The starting design was a nanobody modelled against the nickel-type superoxide dismutase maturation protease of a Candidatus Saccharibacteria bacterium (possibly a single domain of it), sitting with all three CDRs and part of its framework against the target. Every effect on binding described here came from structure prediction, as did the structures themselves, and none was measured in a lab. Numbering runs sequentially along each chain and follows no antibody scheme.

Target sequence: MKKMLYIRRVVGKSMWPILDPEQVVLVMRKRRYREEDVVVILHDGKEKIKRIREEHRGRFDMRGDNPARSTDSRHFGLIEKSDIIGKVIWPRV

Starting nanobody: QVQLVESGGGLVQAGDSLRLSCAASGLDSDFYKLGWFRQAPGREREFVASIHIFNPLTYGTDSVKGRFAISRDNAKNTMYLQMNSLKPEDTAVYYCAALGPGKRSYRFRYWGQGTQVTVSS

Predicted structure:
């Protein structure tokens, strides 16, 4: 049985000022993810939090809201849906 | 139209406390955060602390950790910065700022005129 709801703590400033470092978020696994969703992804063995800029046939262009402090799809390319842990559902972003 | 007005600045001695206020008006329902920034002479404006408008979440920069506390009175649309154990390096103009509106706004875009805080040794 796969877990649907997660508590996570924000690390770093890639989503600042929308999300603060050390801020707690609730994350929910979804069947589908849409543009502008803030999501937690698994990349290089690490969980990262990013915003979906756009989707192309099941792959996602990920961006931090703070471009100067974000390593994202500008650097590592598109992310598969299977690498998305879930969508941030609280706080609303 | 959004207006942010700071008050409470002044000249104090090192070790003293001071409380800044930010009266905010014209905030639409899509504003996310209010924050304090400061700018010392010859330096770039730097973030100090922020508070969510609808959630009890606060965040403060490391240099003021444990000394400054941010709070908000929703009934008065007023944000406060309690500054304790002030040091000369806290000397700056302090600005109130608001994050919003817009889903893709990634910066504080509304600013007050600033209030001067001077901490002498």
């Amino acid at each position: 049985m796969k877990k649907m709801l997660y508590i996570r703590r924000v690390v770093g400033k890639s989503m600042w000022p929308i999300l603060d470092p050390e801020q707690v978020v609730l994350v929910m696994r979804k069947r589908r993810y849409r543009e502008e969703d803030v999501v937690v992804i698994l990349h290089d063995g690490k969980e990262k939090i990013k915003r979906i800029r756009e989707e192309h046939r099941g792959r996602f262009d990920m961006r931090g809201d703070n471009p100067a402090r974000s390593t994202d799809s500008r650097h590592f390319g598109l992310i598969e849906k299977s690498d998305i842990i879930g969508k941030v559902i609280w706080p609303r972003v | 139209q959004v207006q942010l007005v700071e008050s409470g600045g002044g000249l104090v001695q090192a070790g003293d406390s001071l409380r800044l206020s930010c009266a905010a008006s014209g905030l639409d329902s899509d504003f996310y955060k209010l924050g304090w920034f400061r700018q010392a002479p010859g330096r770039e404006r730097e973030f100090v602390a922020s508070i969510h408008i609808f959630n009890p979440l606060t965040y403060g920069t490391d240099s003021v950790k444990g000394r400054f506390a941010i709070s908000r009175d929703n009934a008065k649309n007023t944000m406060y910065l309690q500054m304790n154990s002030l040091k000369p390096e806290d000397t700056a103009v302090y600005y109130c700022a608001a994050l919003g509106p817009g889903k893709r706004s990634y910066r504080f875009r509304y600013w007050g005129q600033g209030t001067q805080v001077t901490v002498s040794s």

Most contacts involved the target loop running from Trp16 to Pro21. The binder's framework residues Phe37 and Phe47 lay against Trp16, while Leu99 and Phe108 of CDR3 covered Pro17. In CDR1, Tyr32 rested on the target's Ile18, and Lys33 made a hydrogen bond to the Pro17 backbone and a salt bridge to Asp20. In CDR2, Tyr59 lay over the target's Asp20 and Pro21, and Leu57 reached Gln23 and Trp90. Further along CDR3, Arg104 paired with the target's Glu36, and Tyr106 touched its Ile18 and Asp65.

Trial 1 was Leu57Phe/Gly102Leu, under which predicted binding was better, so it became the running best. At CDR2 position 57, the phenylalanine kept the contact with the target's Gln23 and exchanged Trp90 for Asp20. In CDR3, Gly102 had made no consistent contact, and the leucine only grazed the target's Ile18 and Arg92. A broader ring or a less flexible CDR3 could have helped, but the two mutations were never separated.

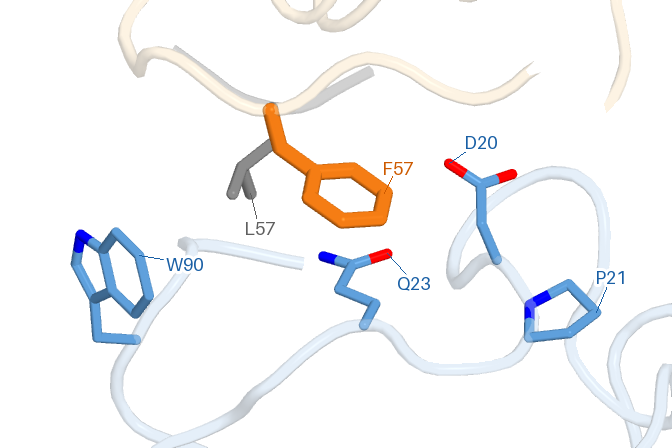
Leu57Phe beside the target's Asp20, Pro21, Gln23 and Trp90, with the old side chain in gray, the new one in orange and target residues in blue. Each close-up shows one of several predicted models, with close polar atoms joined by dashes; the discussion ignores those that don't recur across predictions.

Trial 2 tried Lys33Leu/Leu102Asn, which according to the prediction bound far worse than the running best and was dropped. The variant could not be placed on the target with any confidence. Leucine can neither donate a side-chain hydrogen bond to the target's Pro17 nor pair with Asp20. That made Lys33Leu the likelier cause, given how lightly Leu102 had touched the target, though this pair could not settle it.

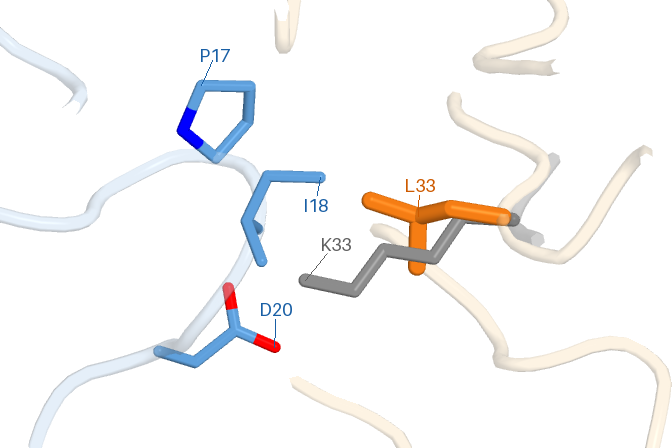
Lys33Leu, with the variant laid onto the earlier pose, near the target's Pro17, Ile18 and Asp20.

In trial 3, Tyr32Arg/Leu102Ile was expected to bind about as well as the running best, and was not kept. Tyr32 had been lying against the target's Ile18 and hydrogen bonding to its backbone. The arginine instead lay along the target's Arg92 and bonded to that backbone, at the price of bringing two positive charges together. Ile102 brushed the target's Ile18 and Val93, and the binder's Phe37 lost Trp16. The gains and losses may simply have cancelled.

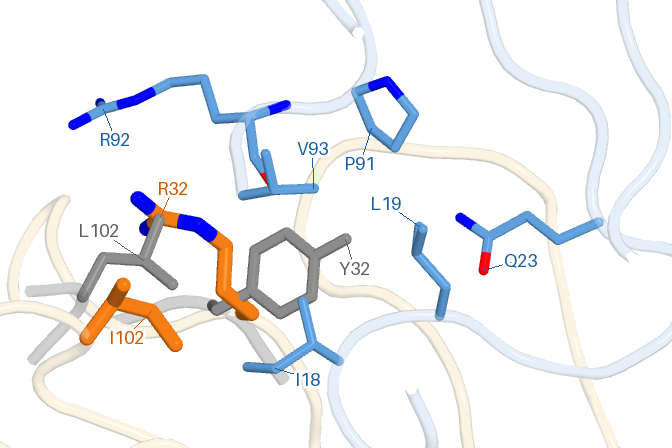
Tyr32Arg/Leu102Ile with the target's Ile18, Gln23, Pro91, Arg92 and Val93.

Trial 4 made one change, Leu99Asn, and the predicted outcome was a steep decline. Leu99 in CDR3 had covered the target's Pro17 and Ile18, whereas the asparagine variant had no reliable placement. The two side chains are similar in size, so the probable trouble was putting a polar amide against a hydrophobic surface.

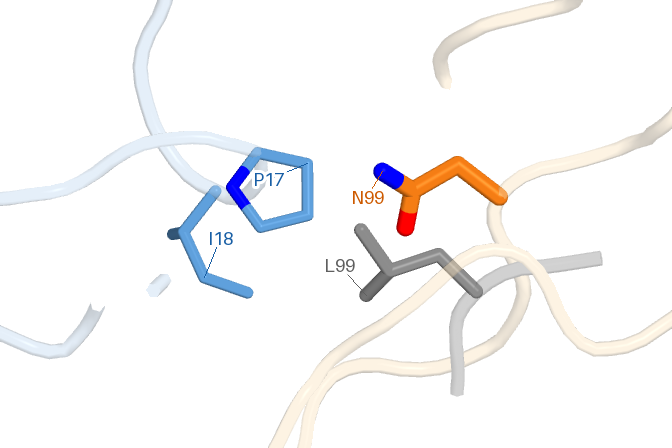
Leu99Asn next to the target's Pro17 and Ile18.

Relative to the running best, Lys33Glu in trial 5 seemed to strongly disfavor the modelled complex. No trustworthy arrangement emerged. Glutamate would remove the hydrogen bond to the target's Pro17 backbone and put a negative charge beside Asp20, where there had been a salt bridge. As a lone mutation, it showed that the prediction was sensitive to position 33 itself.

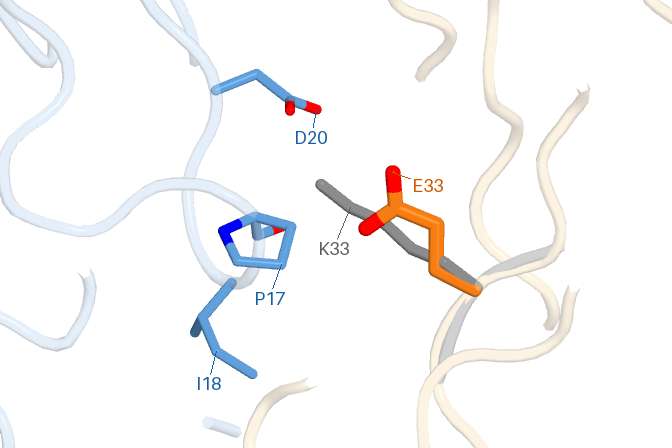
Lys33Glu, with the variant superimposed on the earlier pose, beside the target's Pro17, Ile18 and Asp20.

Trial 6 combined Tyr106Leu/Phe108Leu, and all told the variant was predicted to bind much more weakly. Tyr106 had been touching the target's Ile18, Arg51 and Asp65 and hydrogen bonding to Glu36, while Phe108 sat on Pro17. Neither leucine held a lasting contact. The binder's Phe37 also came off Trp16, and its Leu99 came off Pro17, suggesting that shrinking both CDR3 rings loosened the interface more widely.

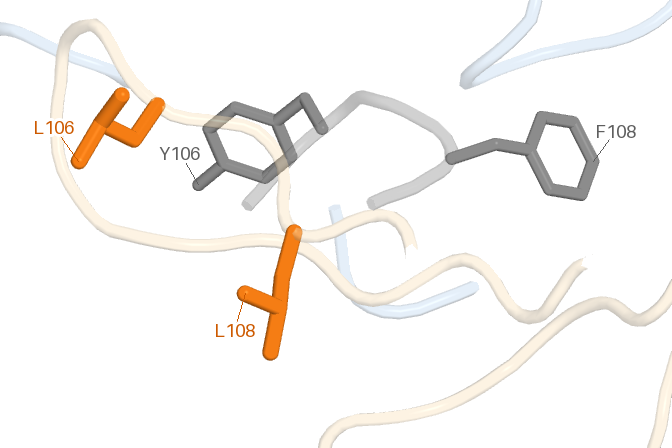
Tyr106Leu/Phe108Leu, with the old binder laid onto the new pose and no target residue near enough to draw.

Under His52Ile, in trial 7, computed binding improved, and this became the running best. Both histidine and isoleucine at this CDR2 position lay against the target's Gln23, so the contacts did not explain the gain. A branched nonpolar side chain may just have fitted the space more comfortably.

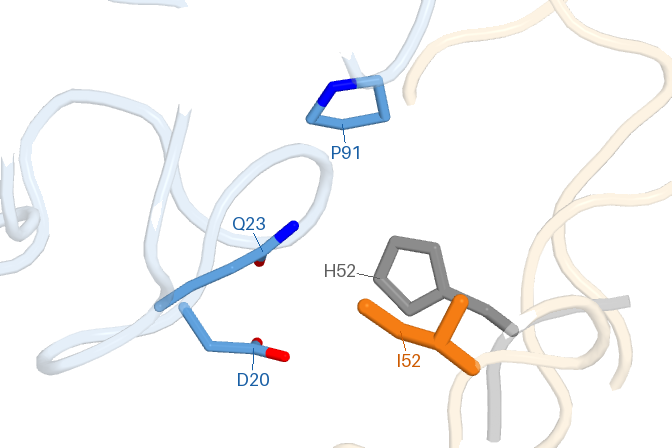
His52Ile with the target's Asp20, Gln23 and Pro91.

Trial 8 took Phe108Leu alone, and the prediction had it binding worse than the running best. The leucine lost the ring's contact with the target's Pro17. The binder's Leu99 also lost Ile18, and its Tyr106 lost Arg51. Aromatic faces stack well on proline, and hydrophobicity alone was apparently no substitute. The drop was smaller than in trial 6, hinting that Tyr106Leu had added damage there, although the backgrounds differed at position 52.

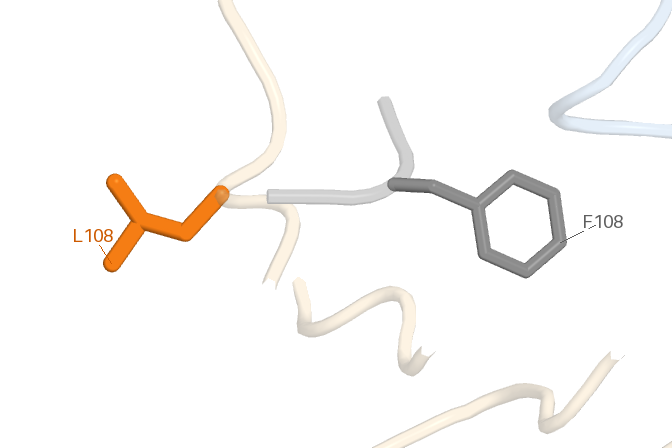
Phe108Leu, with the old binder placed on the new pose and no target residue within drawing range.

The Ser50Gln variant of trial 9 was expected to bind far less tightly than the running best. Ser50 in CDR2 had only just reached the target's Asp20, yet with glutamine there the complex could not be modelled convincingly. My inference is that the longer side chain crowded the target loop. A residue with little contact can still matter by being small.

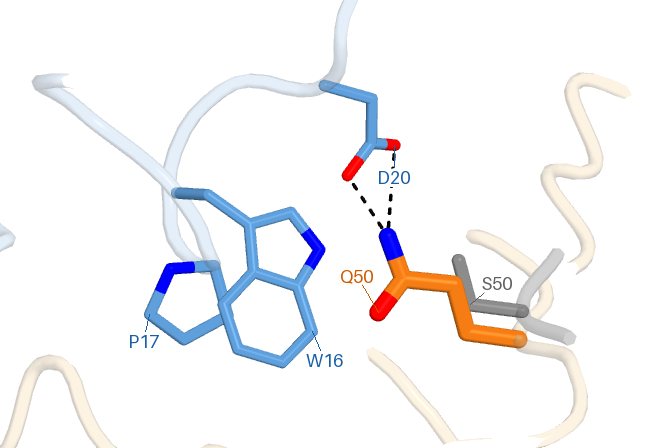
Ser50Gln near the target's Trp16, Pro17 and Asp20.

Trial 10 introduced Tyr106Trp, and the result was a large fall in predicted binding. Tryptophan kept the contact with the target's Ile18 and picked up Val93, but gave up Arg51 and Asp65. Elsewhere, the binder's Phe37 lost Trp16 and its Asn55 lost Trp90. The bulkier ring seemed poorly suited to the charged patch that tyrosine had reached.

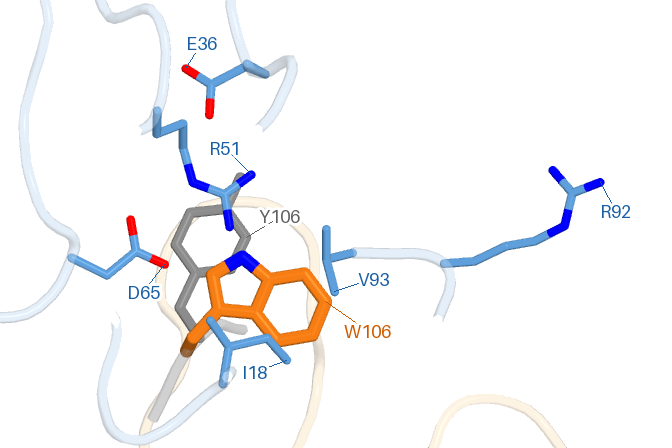
Tyr106Trp among the target's Ile18, Glu36, Arg51, Asp65, Arg92 and Val93.

In trial 11, Leu99Pro appeared to make the modelled complex much less favorable than with the running best. Where leucine had covered the target's Pro17 and Ile18, proline only skimmed Pro17. The binder's Tyr32 lost its hydrogen bonds to the Ile18 backbone and Gln23, and Phe37 lost Trp16. Proline is short and constrains the backbone, so taken with Leu99Asn this suggested a need for both nonpolar character and reach.

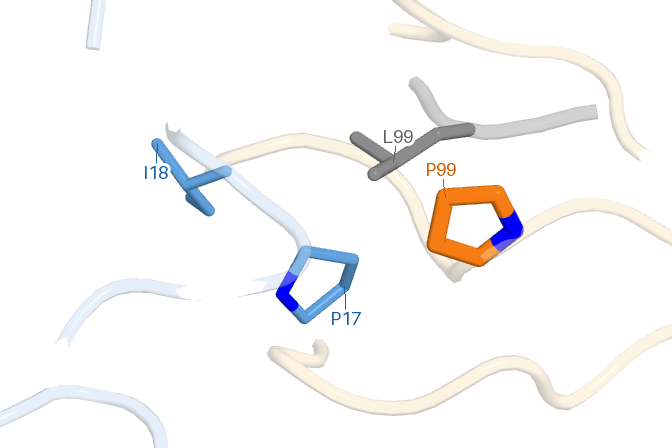
Leu99Pro beside the target's Pro17 and Ile18.

Trial 12 was Tyr32Phe, which on balance was computed to bind more weakly. The ring still lay against the target's Ile18, Pro91 and Val93, but removing the hydroxyl took away the hydrogen bonds to the Ile18 backbone and Gln23. The binder's Ile52 lost Gln23 as well. Polar anchoring therefore seemed useful here, consistent with the tolerated Arg32 of trial 3, which had found a backbone partner of its own.

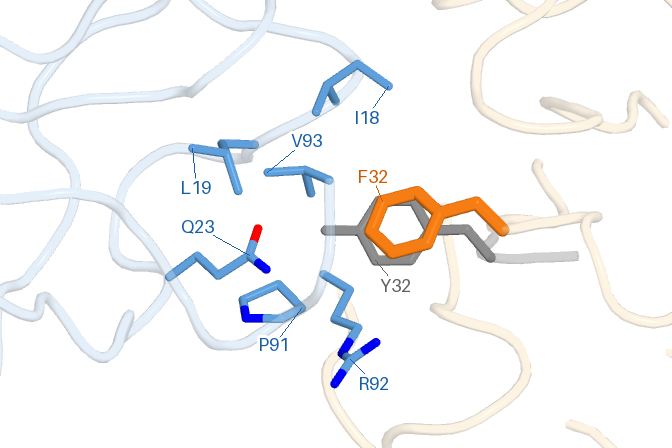
Tyr32Phe with the target's Ile18, Gln23, Pro91 and Val93.

Under Lys33Arg/Tyr59Glu, in trial 13, predicted binding was far worse. The variant found no dependable position on the target. Arginine kept the charge at 33 but changed its shape, while glutamate replaced a CDR2 ring spanning the target's Trp16, Asp20 and Pro21 with an acid likely to repel Asp20. Either could have been responsible, so whether arginine can stand in for Lys33 stayed open.

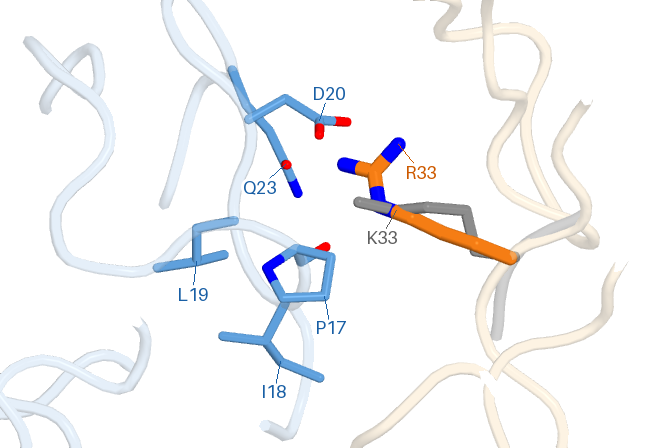
Lys33Arg, with the variant overlaid on the earlier pose, near the target's Pro17, Ile18, Asp20 and Gln23.

Trial 14 tried Tyr106Arg, which according to the prediction bound better and took over as the running best. Arginine preserved tyrosine's contacts with the target's Ile18 and Arg51 and formed salt bridges to both Glu36 and Asp65. Those apparently outweighed the nearby positive charge of Arg51 and the loss of contact between the binder's Leu99 and Ile18. Unlike leucine or tryptophan, arginine offered a long nonpolar stem together with a charged tip suited to the two acids.

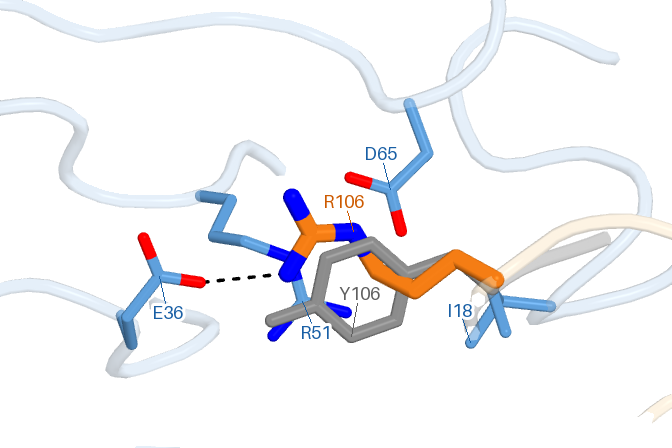
Tyr106Arg with the target's Ile18, Glu36, Arg51 and Asp65.

In trial 15, Phe57Ile/Tyr59Trp was expected to bind less tightly than the running best. Phe57 had stretched across the target's Asp20, Glu22 and Gln23, whereas isoleucine touched only Trp90. Trp59 retained tyrosine's contacts with the target's Trp16, Asp20 and Pro21. The contacts pointed toward position 57 as the source of the loss, but a cost from the larger ring at 59 could not be excluded.

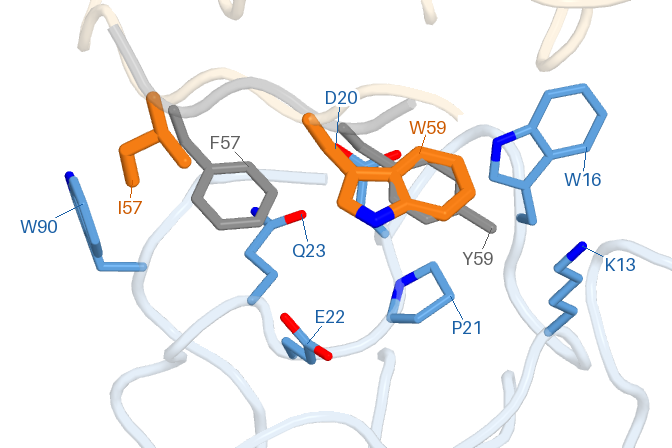
Phe57Ile/Tyr59Trp with the target's Trp16, Asp20, Pro21, Glu22, Gln23 and Trp90.

Trial 16 made the CDR1 mutation Phe31Asp, and the computed outcome was a decline. Neither residue contacted the target consistently. However, neighboring Tyr32 lost its hold on the target's Ile18 and both of its hydrogen bonds, even as the binder's Leu99 regained Ile18. Phe31 may have been helping to keep CDR1 in shape.

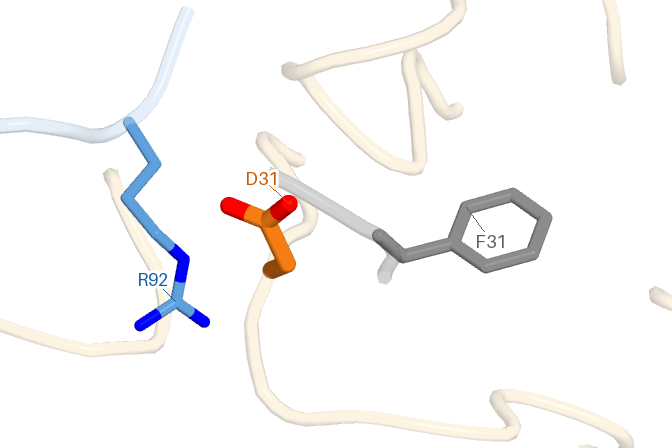
Phe31Asp, with the old binder laid onto the new pose, and the target's Arg92.

Compared with the running best, Tyr59Gln in trial 17 seemed to weigh heavily against complex formation in the prediction. The variant could not be positioned reliably. Glutamine can hydrogen bond, but it lacks the broad flat face that tyrosine had laid over the target's Trp16, Asp20 and Pro21, which was probably the important feature.

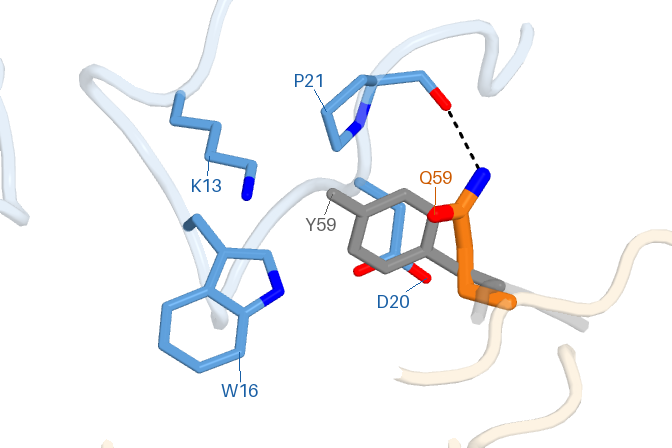
Tyr59Gln near the target's Lys13, Trp16, Asp20 and Pro21.

Trial 18 was Tyr59Arg, and all told it was predicted to bind far more weakly. Again no credible complex emerged, even though the target's Asp20 offered a possible charge partner. Acidic, neutral and basic replacements at 59 had all appeared in variants that could not be placed, while tryptophan had kept the contacts. That pattern suggested a need for an aromatic ring.

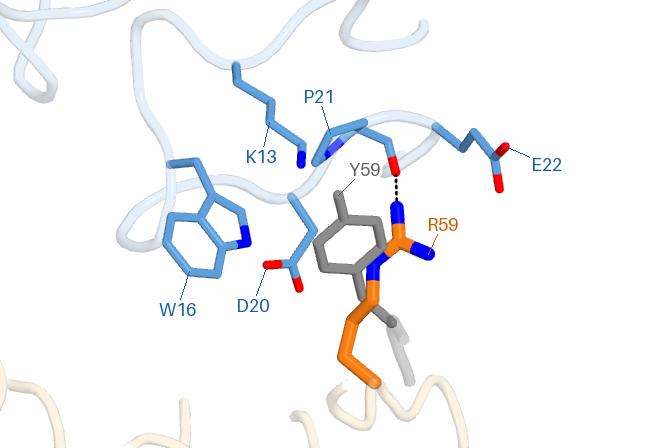
Tyr59Arg with the target's Lys13, Trp16, Asp20, Pro21 and Glu22.

Under Asn55Met, in trial 19, modelled binding was essentially unaffected, so the running best stood. Asn55 in CDR2 had made only glancing contact with the target's Trp90, and methionine settled against it more fully. The extra nonpolar contact brought no evident benefit, perhaps because it lay at the edge of the interface.

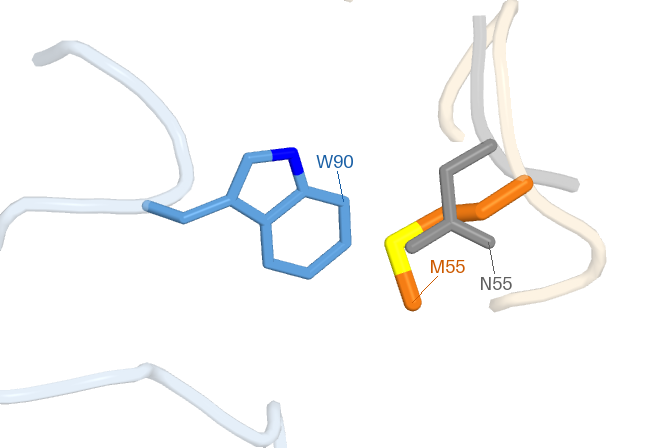
Asn55Met beside the target's Trp90.

The best design overall was the one from trial 14, carrying His52Ile/Leu57Phe/Gly102Leu/Tyr106Arg. It was predicted to bind far better than the starting nanobody, with a confidently modelled interface.

Final nanobody: QVQLVESGGGLVQAGDSLRLSCAASGLDSDFYKLGWFRQAPGREREFVASIIIFNPFTYGTDSVKGRFAISRDNAKNTMYLQMNSLKPEDTAVYYCAALGPLKRSRRFRYWGQGTQVTVSS

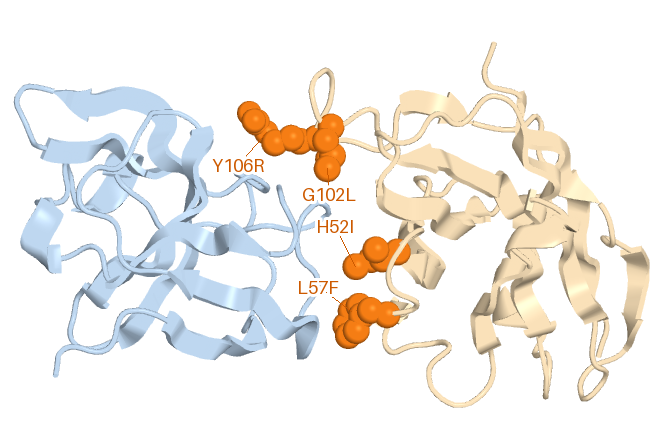
The whole final complex, with the target in pale blue, the binder in pale orange and the side chains that differ from the start as orange spheres.

For this target, the predictions favored a binder that surrounds the Trp16 to Pro21 loop with nonpolar surface and a few well-placed polar groups. On the binder, that meant Lys33 to engage the target's Pro17 backbone and Asp20, Leu99 and Phe108 over Pro17, and an aromatic at 59 across Trp16, Asp20 and Pro21. The framework's Phe37 and Phe47 also covered Trp16, though neither was varied. Position 32 suited a side chain able to hydrogen bond, with tyrosine retained, and 106 did best as arginine bridging the target's Glu36 and Asp65. Isoleucine at 52 was favored beside the target's Gln23, while Phe57 and Leu102 were supported only as a pair.

The predictions argued against reversing the binder's charge at 33, putting a polar residue or proline at 99, losing the rings at 31, 59 or 108, removing the hydroxyl of Tyr32, enlarging Ser50 to glutamine, or placing tryptophan at 106. More contact with the target's Trp90 brought no predicted gain.